The target is a glutaredoxin family protein from Gracilibacillus thailandensis, and the sequence used here may be just one domain of it. Its binding site is built mostly from loops, with neighbouring helices and strands contributing both hydrophobic and polar side chains.

Target sequence: MKGENVMKQVILYSSDHCIFCVKMKEWLKQNQISYIDKNLKKREYSQELKQYNAVGIPFILIIDNKTNDKKIVQGFQPDLVKKYLND

The starting design, a minibinder of 92 residues: MEHIEVEIKFDKKGNIDEDDLKRVHDKIYEKIGIPFDINKLKKVIKKDGIVQLKDGTYMANQALLVEDYVLPVHYIKLGKNRYLAIVYIIKN

Co-folded model of the target and the binder:
């Protein structure tokens, strides 16, 4: 197993009322990218977004597990997600 | 479904006209009664954030969050830099 995909964690903050959240989930699944879905139905996840001073959703957090470097993708931008996963 | 509508114009840099931004902000505030940062709204309503879906509809690529509200933005294209912005008011 190559460690590149295992070395990055993908967290998606989402709502069922957000079409681009649905489209981001579809894109991640189609590209076989594992992710943790943090649905804003749970108040704790909306409080996490408040700590990031988030503008909106989808909000994607990509964590390099080796370095703990964090990258943020605001909105539906699959090319930027792909770029950060390959860095 | 509850919404507000504002005709908006983007400048040559892709930023929403400031008077239009204020009208969108004020109409949202009128509906939800919760103050929020107008600069976050400006970041959602930008020309670079407009995505055309396969069915031909135009949408902002993110929904604005204000407390418990999720505010997706749809557009009807009126011209090169003119759109009808339709903000849906959804309590999550």
């Amino acid at each position: 197993m190559k460690g590149e995909n295992v070395m990055k964690q993908v967290i998606l903050y989402s709502s069922d009322h957000c079409i681009f959240c649905v489209k981001m989930k579809e894109w991640l699944k189609q590209n076989q990218i594992s992710y943790i879905d943090k649905n804003l139905k749970k108040r704790e996840y909306s409080q996490e977004l408040k700590q990031y001073n988030a503008v909106g959703i989808p909000f994607i957090l990509i964590i390099d597990n080796k370095t703990n470097d964090k990258k943020i993708v605001q909105g539906f931008q699959p090319d930027l997600v792909k770029k950060y996963l390959n860095d | 479904m509850e919404h507000i509508e504002v005709e908006i114009k983007f400048d040559k840099k892709g930023n929403i006209d400031e008077d239009d931004l204020k009208r969108v902000h004020d109409k949202i505030y009128e509906k939800i009664g919760i103050p929020f940062d107008i600069n976050k709204l400006k970041k959602v309503i930008k020309k670079d954030g407009i995505v055309q879906l396969k069915d031909g509809t135009y949408m902002a690529n993110q929904a604005l969050l204000v407390e418990d509200y999720v505010l997706p933005v749809h557009y009807i294209k009126l011209g090169k830099n003119r759109y009808l912005a339709i903000v849906y008011i959804i309590k999550n």

All structures and outcomes here are computed predictions, with none measured in an experiment.

At the start, the binder's Val51, Leu53 and Met59 gather around the target's Phe20. Its Asn61, Ala63 and Leu65 form backbone hydrogen bonds with the target's Phe76, Ile57 and Val55, respectively. Each candidate mutates the parent, meaning the best design so far, and its mutations are kept only if it improves on that parent.

What happens when Ile90Met puts a more flexible side chain in a binder loop? Predicted affinity holds about steady, and the parent stays. Methionine rests against the target's His17 just as isoleucine does, and the backbone of the binder's Lys91 gains a hydrogen bond to that histidine. Either hydrophobic side chain seems adequate here.

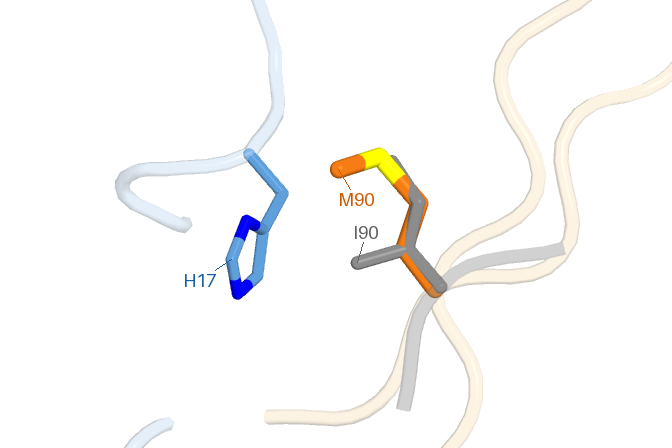
Ile90Met beside the target's His17, with the old side chain in gray, the new one in orange and target residues in blue. Each close-up shows one of several predicted models, with close polar atoms joined by dashes; the description keeps to bonds found in a majority of the models.

How does Ala63Phe, in another loop, fare? Predicted affinity falls sharply. The parent's alanine shares a backbone hydrogen bond with the target's Ile57, but with phenylalanine the binder cannot be placed reliably at all. Backbone pairing brings two chains very close, so there is probably no room for an aromatic ring.

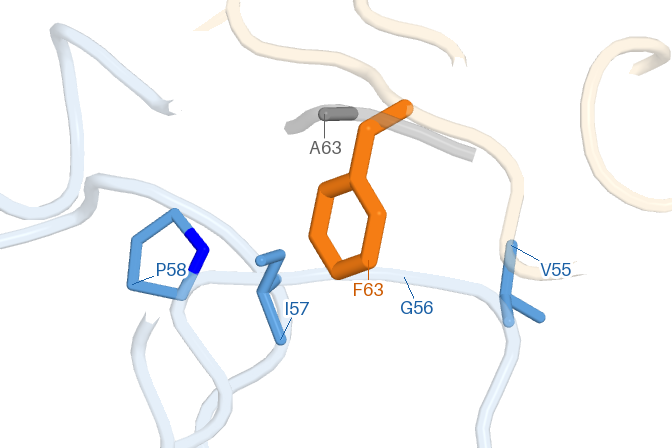
Ala63Phe laid onto the parent's pose, with the target's Val55, Gly56, Ile57 and Pro58.

What about Ala63Met, together with the loop mutation Glu67Leu? Predicted affinity falls. Met63 keeps the backbone bond to the target's Ile57 and reaches its His17 and Cys18. Leu67 only grazes the target's Ser46, where glutamate grazed Lys50. Crowding at position 63 or the lost negative charge could be responsible; either way, touching more residues does not ensure a gain.

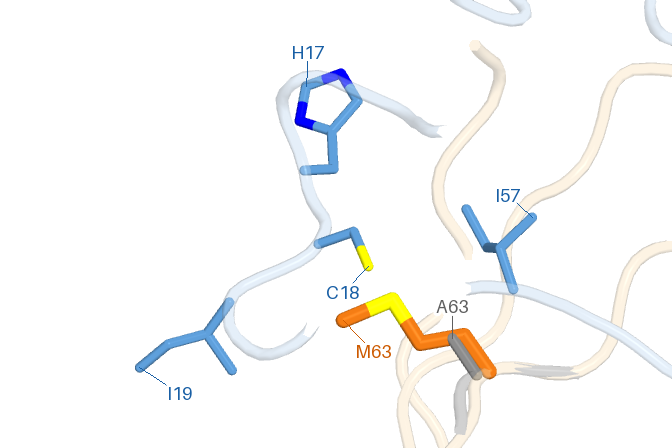
Ala63Met with the target's His17, Cys18, Ile19 and Ile57.

Next, what comes of pairing Gln62Tyr in that same loop as Ala63 with Leu64Ala in the following strand? The pair lowers predicted affinity. Tyrosine trades glutamine's hydrogen bond to the target's Gln74 for packing across Val55, Gly56, Gln74 and Gly75. Position 64 remains at the fringe of the target's Val55 and Gly56, while the binder's Lys40 loses its bond to the target's Asn53. Neither mutation can be blamed separately.

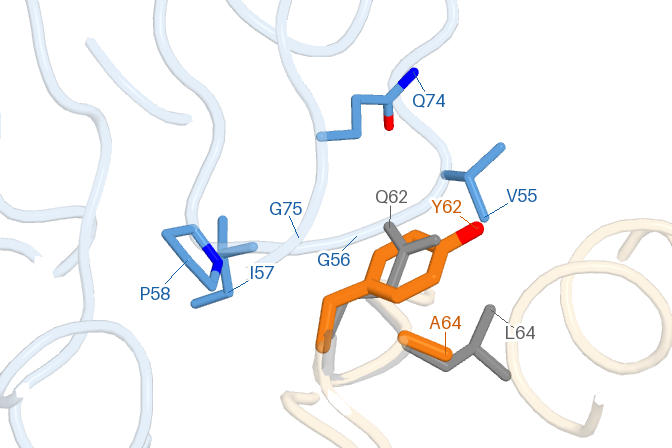
Gln62Tyr and Leu64Ala with the target's Val55 to Pro58, Gln74 and Gly75.

What does Leu53Ala, which shortens a strand side chain, do? Here predicted affinity falls. Leucine lies against the target's Phe20 and Lys23, whereas alanine makes no lasting contact. A salt bridge appears between the binder's Asp68 and the target's Arg43, but it apparently cannot make up for the lost hydrophobic cover.

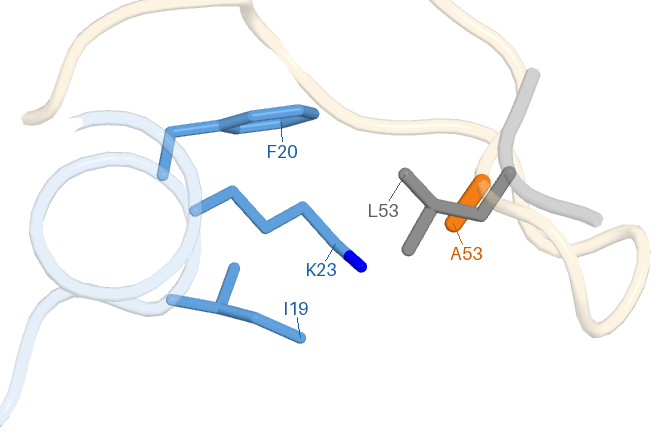
Leu53Ala with the target's Ile19, Phe20 and Lys23.

And if the side chain grows instead, with Leu53Phe accompanied by Ala60Ile in the next strand? There is a large fall in predicted affinity. Phe53 still touches the target's Lys23 but loses Phe20, which position 60 only brushes before and after. The binder's Val44 newly meets the target's Val55. Leucine's shape may suit this surface better than a flat ring, although Ile60 could also contribute to the loss.

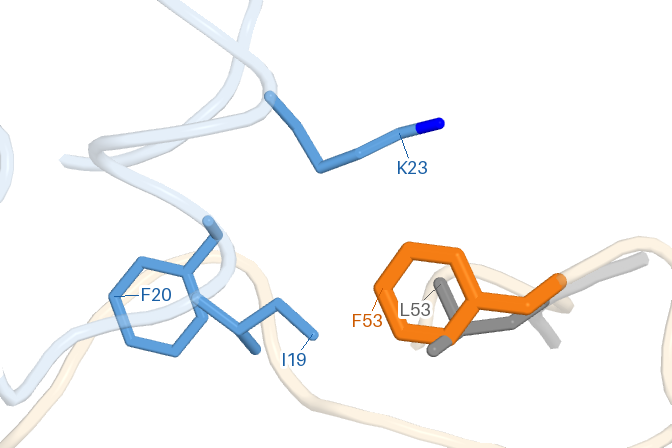
Leu53Phe with the target's Ile19, Phe20 and Lys23.

How do two longer polar side chains, Ala60Arg and Ala63Gln, affect the design? Predicted affinity falls steeply. Arg60 hardly engages the target's Phe20, while Gln63 retains the backbone bond to its Ile57 and adds contact with Cys18. Elsewhere, the binder's Leu53 comes off the target's Phe20 and Lys23, and its Leu65 comes off Gly56. The added bulk plausibly shifts the binder on the site.

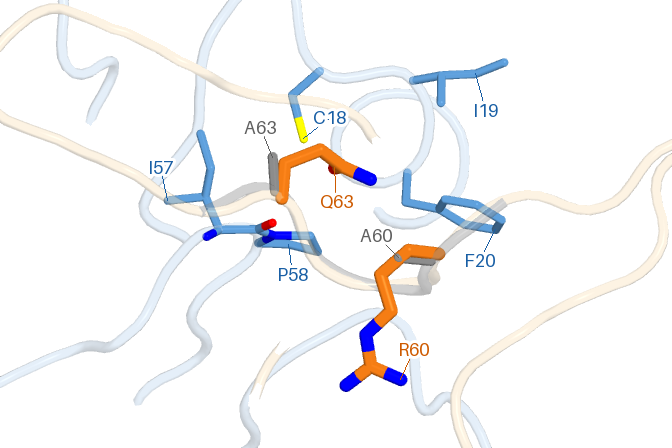
Ala63Gln and Ala60Arg with the target's Cys18, Ile19, Phe20, Ile57 and Pro58.

What follows from the strand mutations Met59Asp and Val70Phe? Together they make predicted affinity fall. Methionine covers the target's Ile19 and Phe20, which aspartate scarcely reaches. Phe70 turns valine's marginal contacts into packing on the target's His17, Cys18 and Ile57, but the binder's Asn92 loses its hydrogen bond to the target's Ser15. Putting a short, charged group beside a hydrophobic patch is a likely cost, though it is not tested alone.

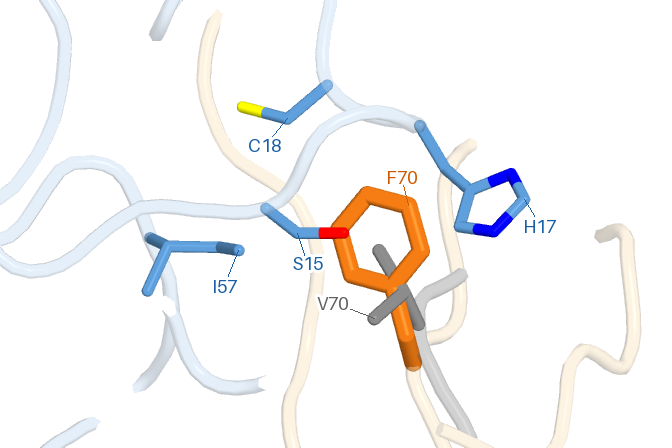
Val70Phe with the target's Ser15, His17, Cys18 and Ile57.

Consider Leu65Met, a swap between similarly sized hydrophobic residues in a strand: what changes? Predicted affinity falls. Both side chains sit against the target's Leu40, Gly56 and Ile57, and the backbone bond to its Val55 survives. The contacts do not explain the difference, though branched leucine may fit more snugly and give up less freedom on binding.

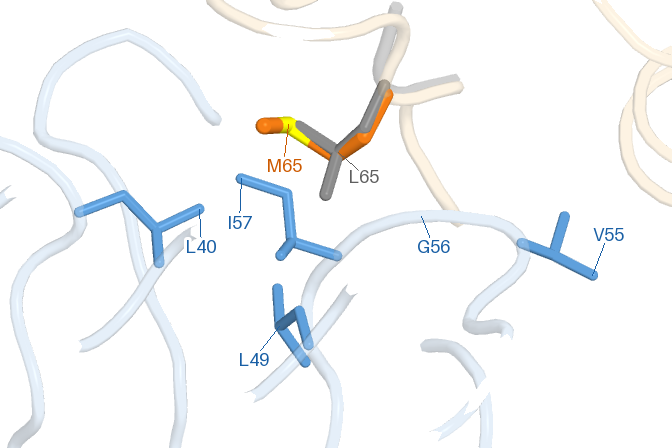
Leu65Met with the target's Leu40, Leu49, Val55, Gly56 and Ile57.

Where does the loop mutation Pro72Leu lead? It leads to a fall in predicted affinity. Proline only skims the target's His17, and leucine does little more, skimming His17 and Cys18. With so little changing at the interface, one possible explanation is that proline's rigid ring helps hold the binder's loop in shape.

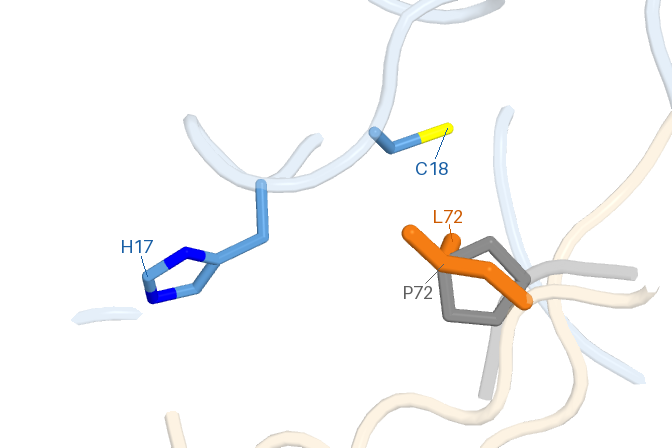
Pro72Leu with the target's His17 and Cys18.

What if histidine enters both a helix and that loop, through Lys40His and Pro72His? Predicted affinity falls a long way. The binder's Lys40 hydrogen bonds to the target's Asn53 and the backbone of Ala54; His40 loses those bonds and simply leans on Asn53 and Val55. His72 bonds to the backbone of the target's His17 and packs against His17 and Cys18. Those gains seem outweighed by losing lysine's reach, proline's rigidity, or both.

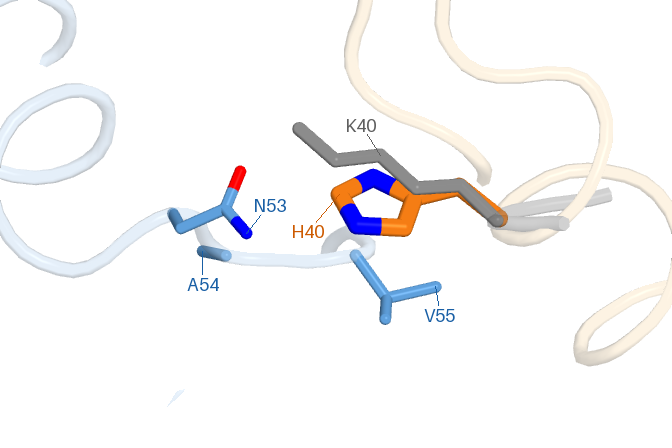
Lys40His with the target's Asn53, Ala54 and Val55.

How much does Glu67Asp matter, shortening a loop side chain while keeping its charge? Predicted affinity is essentially unchanged, so the parent is retained. Glutamate's faint contact with the target's Lys50 disappears, as does the packing of the binder's Met59 on the target's Phe20. In this parent, the length of the acidic side chain appears to matter little.

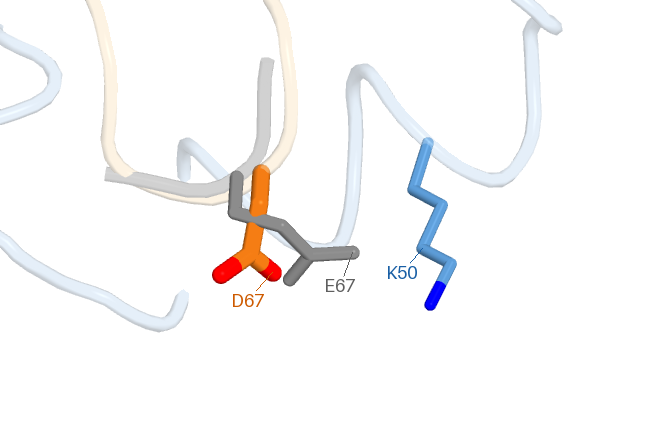
Glu67Asp with the target's Lys50.

What is the result of reversing that charge with Glu67Arg, alongside Leu64Ile? A large fall in predicted affinity follows. Arg67 finds no stable partner, and Ile64, like leucine, only brushes the target's Val55 and Gly56. The binder's Lys40 also loses its bonds to the target's Asn53 and Ala54. Repulsion from the target's Lys50 could contribute, as could isoleucine's branching next to the backbone.

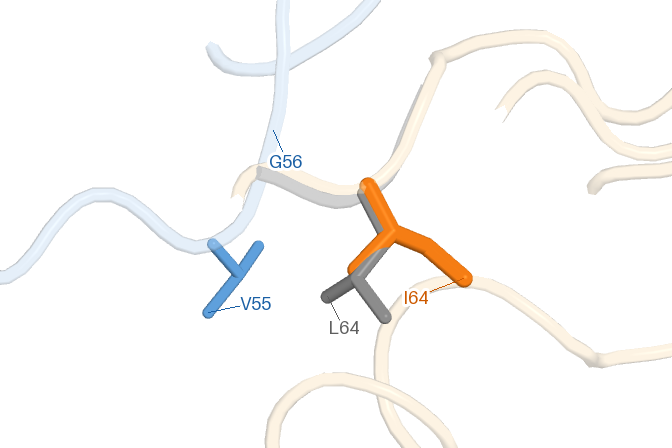
Leu64Ile with the target's Val55 and Gly56.

What effect does Thr57Ser have, removing a methyl group from a binder strand? Predicted affinity rises, and this candidate becomes the parent. Neither threonine nor serine has a persistent contact with the target, so the interface offers no direct explanation. The benefit may come from a subtle adjustment within the binder.

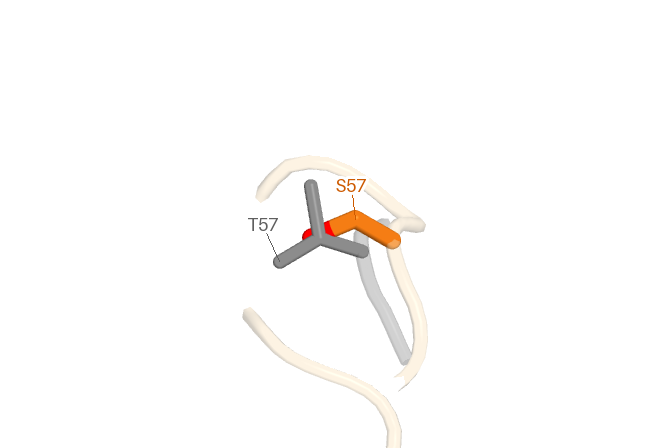
Thr57Ser, with no target residue near enough to be drawn.

With Ser57 in place, how do the loop mutations Gln62Met and Asn92Gln fare? Predicted affinity rises substantially, and both are carried forward into a new parent. In the outgoing parent, Gln62 rests on the target's Gly75; methionine spreads over Val55, Gly56, Gln74 and Gly75. Gln92 preserves the hydrogen bond to the target's Ser15 and adds packing on its Leu40 and Lys41. The binder's Asn61 also settles against the target's Phe76.

Glycines leave backbone exposed, which a flexible, nonpolar side chain can cover. Yet Tyr62 reached the same residues in a candidate that fared worse, so coverage alone guarantees nothing, and the credit here belongs to the pair.

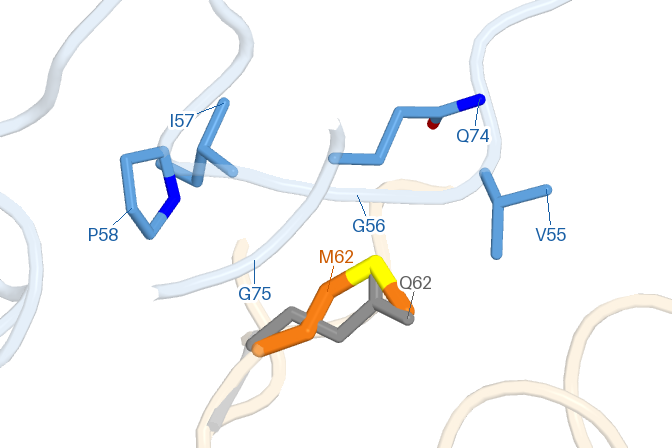
Gln62Met with the target's Val55 to Pro58, Gln74 and Gly75.

What happens when Met59Trp enlarges one methionine and Met62Ser shrinks another? Predicted affinity falls heavily. Trp59 still covers the target's Ile19 and Phe20, but Ser62 exchanges broad packing for a hydrogen bond to its Gln74. The binder's Asn61 loses a bond to the backbone of the target's Phe76, while the binder's Leu53 and Gln92 gain contact with the target's Ile19 and His17, respectively. Uncovering the glycines is a plausible cause, though tryptophan's bulk may also hurt.

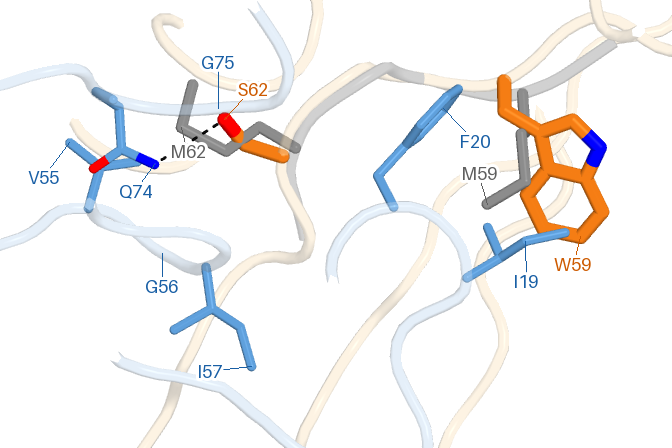
Met62Ser and Met59Trp with the target's Ile19, Phe20, Val55 to Ile57, Gln74 and Gly75.

How does the design respond to two acidic residues, Asn61Asp in a loop and His74Glu in a strand? Predicted affinity stays about level, and neither mutation is kept. Asp61 preserves the backbone pairing with the target's Phe76 but loses asparagine's additional hydrogen bond and packing there. Glu74 drops histidine's slight contact with the target's Ile19. The binder's Met59 and Gln92 also slip off the target's Phe20 and Leu40, respectively. The backbone pairing may be what counts most at position 61.

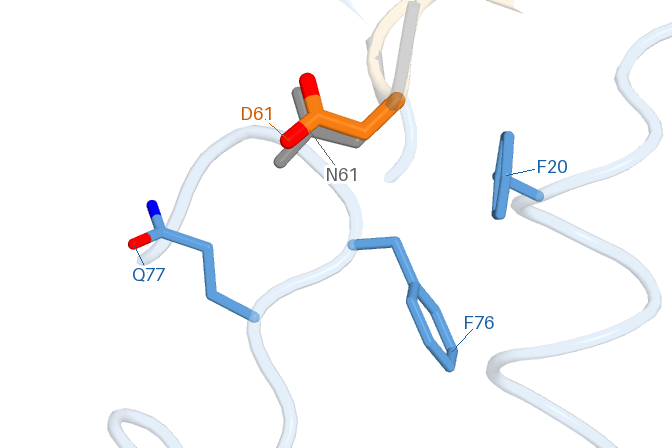
Asn61Asp with the target's Phe20, Phe76 and Gln77.

And what of aspartates at a strand and a loop position, Leu53Asp and Met62Asp? This time predicted affinity falls sharply. Asp53 leaves the target's Phe20 for a salt bridge with its Lys23. Asp62 hydrogen bonds to the target's Gln74 and Ile57 backbone and still packs on Gln74 and Gly75, but abandons Val55 and Gly56. The binder's Asn61 and Gln92 lose contacts too. Charged groups are costly to strip of water, and the new polar bonds probably cannot replace the hydrophobic packing.

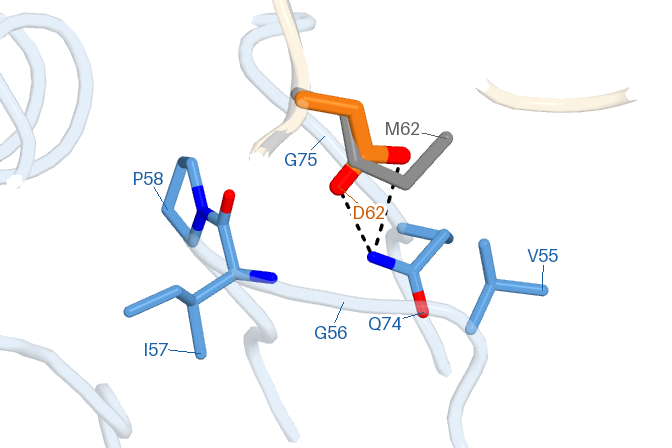
Met62Asp with the target's Val55 to Pro58, Gln74 and Gly75.

What do Lys40Asn in the helix and Leu64Ile in the strand do together? They cause a large fall in predicted affinity. Asn40 keeps contact with the target's Val55 but no longer bonds to its Asn53 or Ala54. Leu64 packs on that valine in this parent, whereas isoleucine only grazes it. The binder's Asn61 also loosens its hold on the target's Phe76. Both positions have fared poorly before, always alongside another mutation, so their shares remain uncertain.

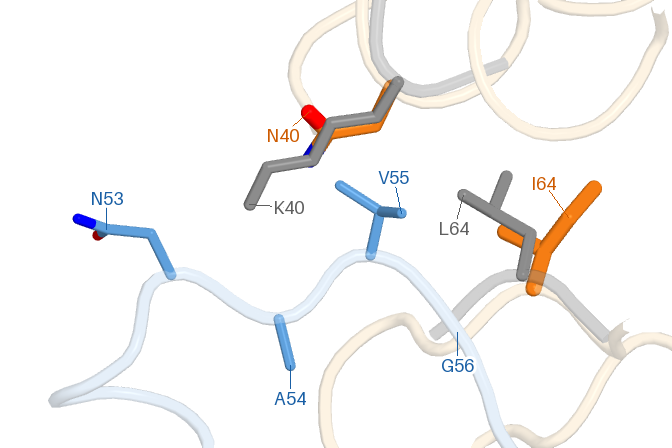
Lys40Asn and Leu64Ile with the target's Asn53, Ala54, Val55 and Gly56.

The best design overall carries Thr57Ser, Gln62Met and Asn92Gln. Its predicted affinity is far above that of the starting design, and its interface is modelled with confidence.

Final sequence: MEHIEVEIKFDKKGNIDEDDLKRVHDKIYEKIGIPFDINKLKKVIKKDGIVQLKDGSYMANMALLVEDYVLPVHYIKLGKNRYLAIVYIIKQ

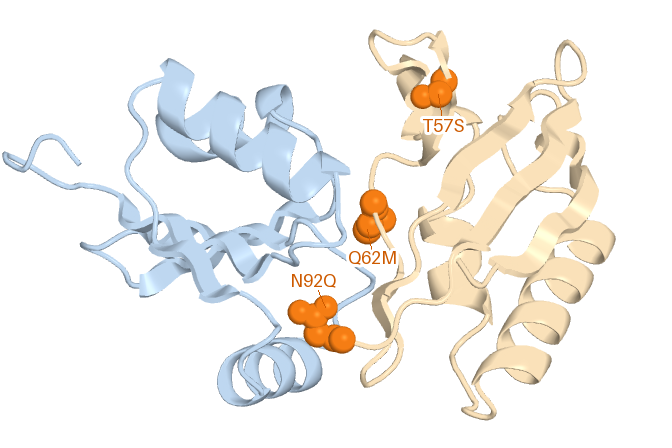
The whole final complex, with the target in pale blue, the binder in pale orange and side chains that differ from the start as orange spheres.

So what does this target want? The predictions favor a binder whose backbone, at positions 61, 63 and 65, pairs with the target's Phe76, Ile57 and Val55, with a small alanine at 63 and leucine at 65. They favor nonpolar cover for the target's Ile19 and Phe20 patch, supplied by the binder's Val51, Leu53 and Met59. They also favor the combination of a flexible Met62 across the target's Gly56 and Gly75 with a Gln92 that both bonds to its Ser15 and reaches its Leu40 and Lys41.

Around that core, the favored binder keeps a long Lys40 for the target's Asn53 and Ala54, Leu64 against its Val55, and an acidic residue at 67, where glutamate ends up in a salt bridge with the target's Lys50. Isoleucine or methionine serves at 90, while Ser57 and Pro72 seem to help indirectly.

The predictions argue against bulk at binder position 63, shortening Leu53, and losing Pro72. On evidence from paired mutations, they also discourage aspartate at 53, 59 or 62, replacing Lys40 or Leu64, and a positive charge at 67. Against this target, a new hydrogen bond or salt bridge is seldom predicted to repay the loss of well-fitted hydrophobic packing.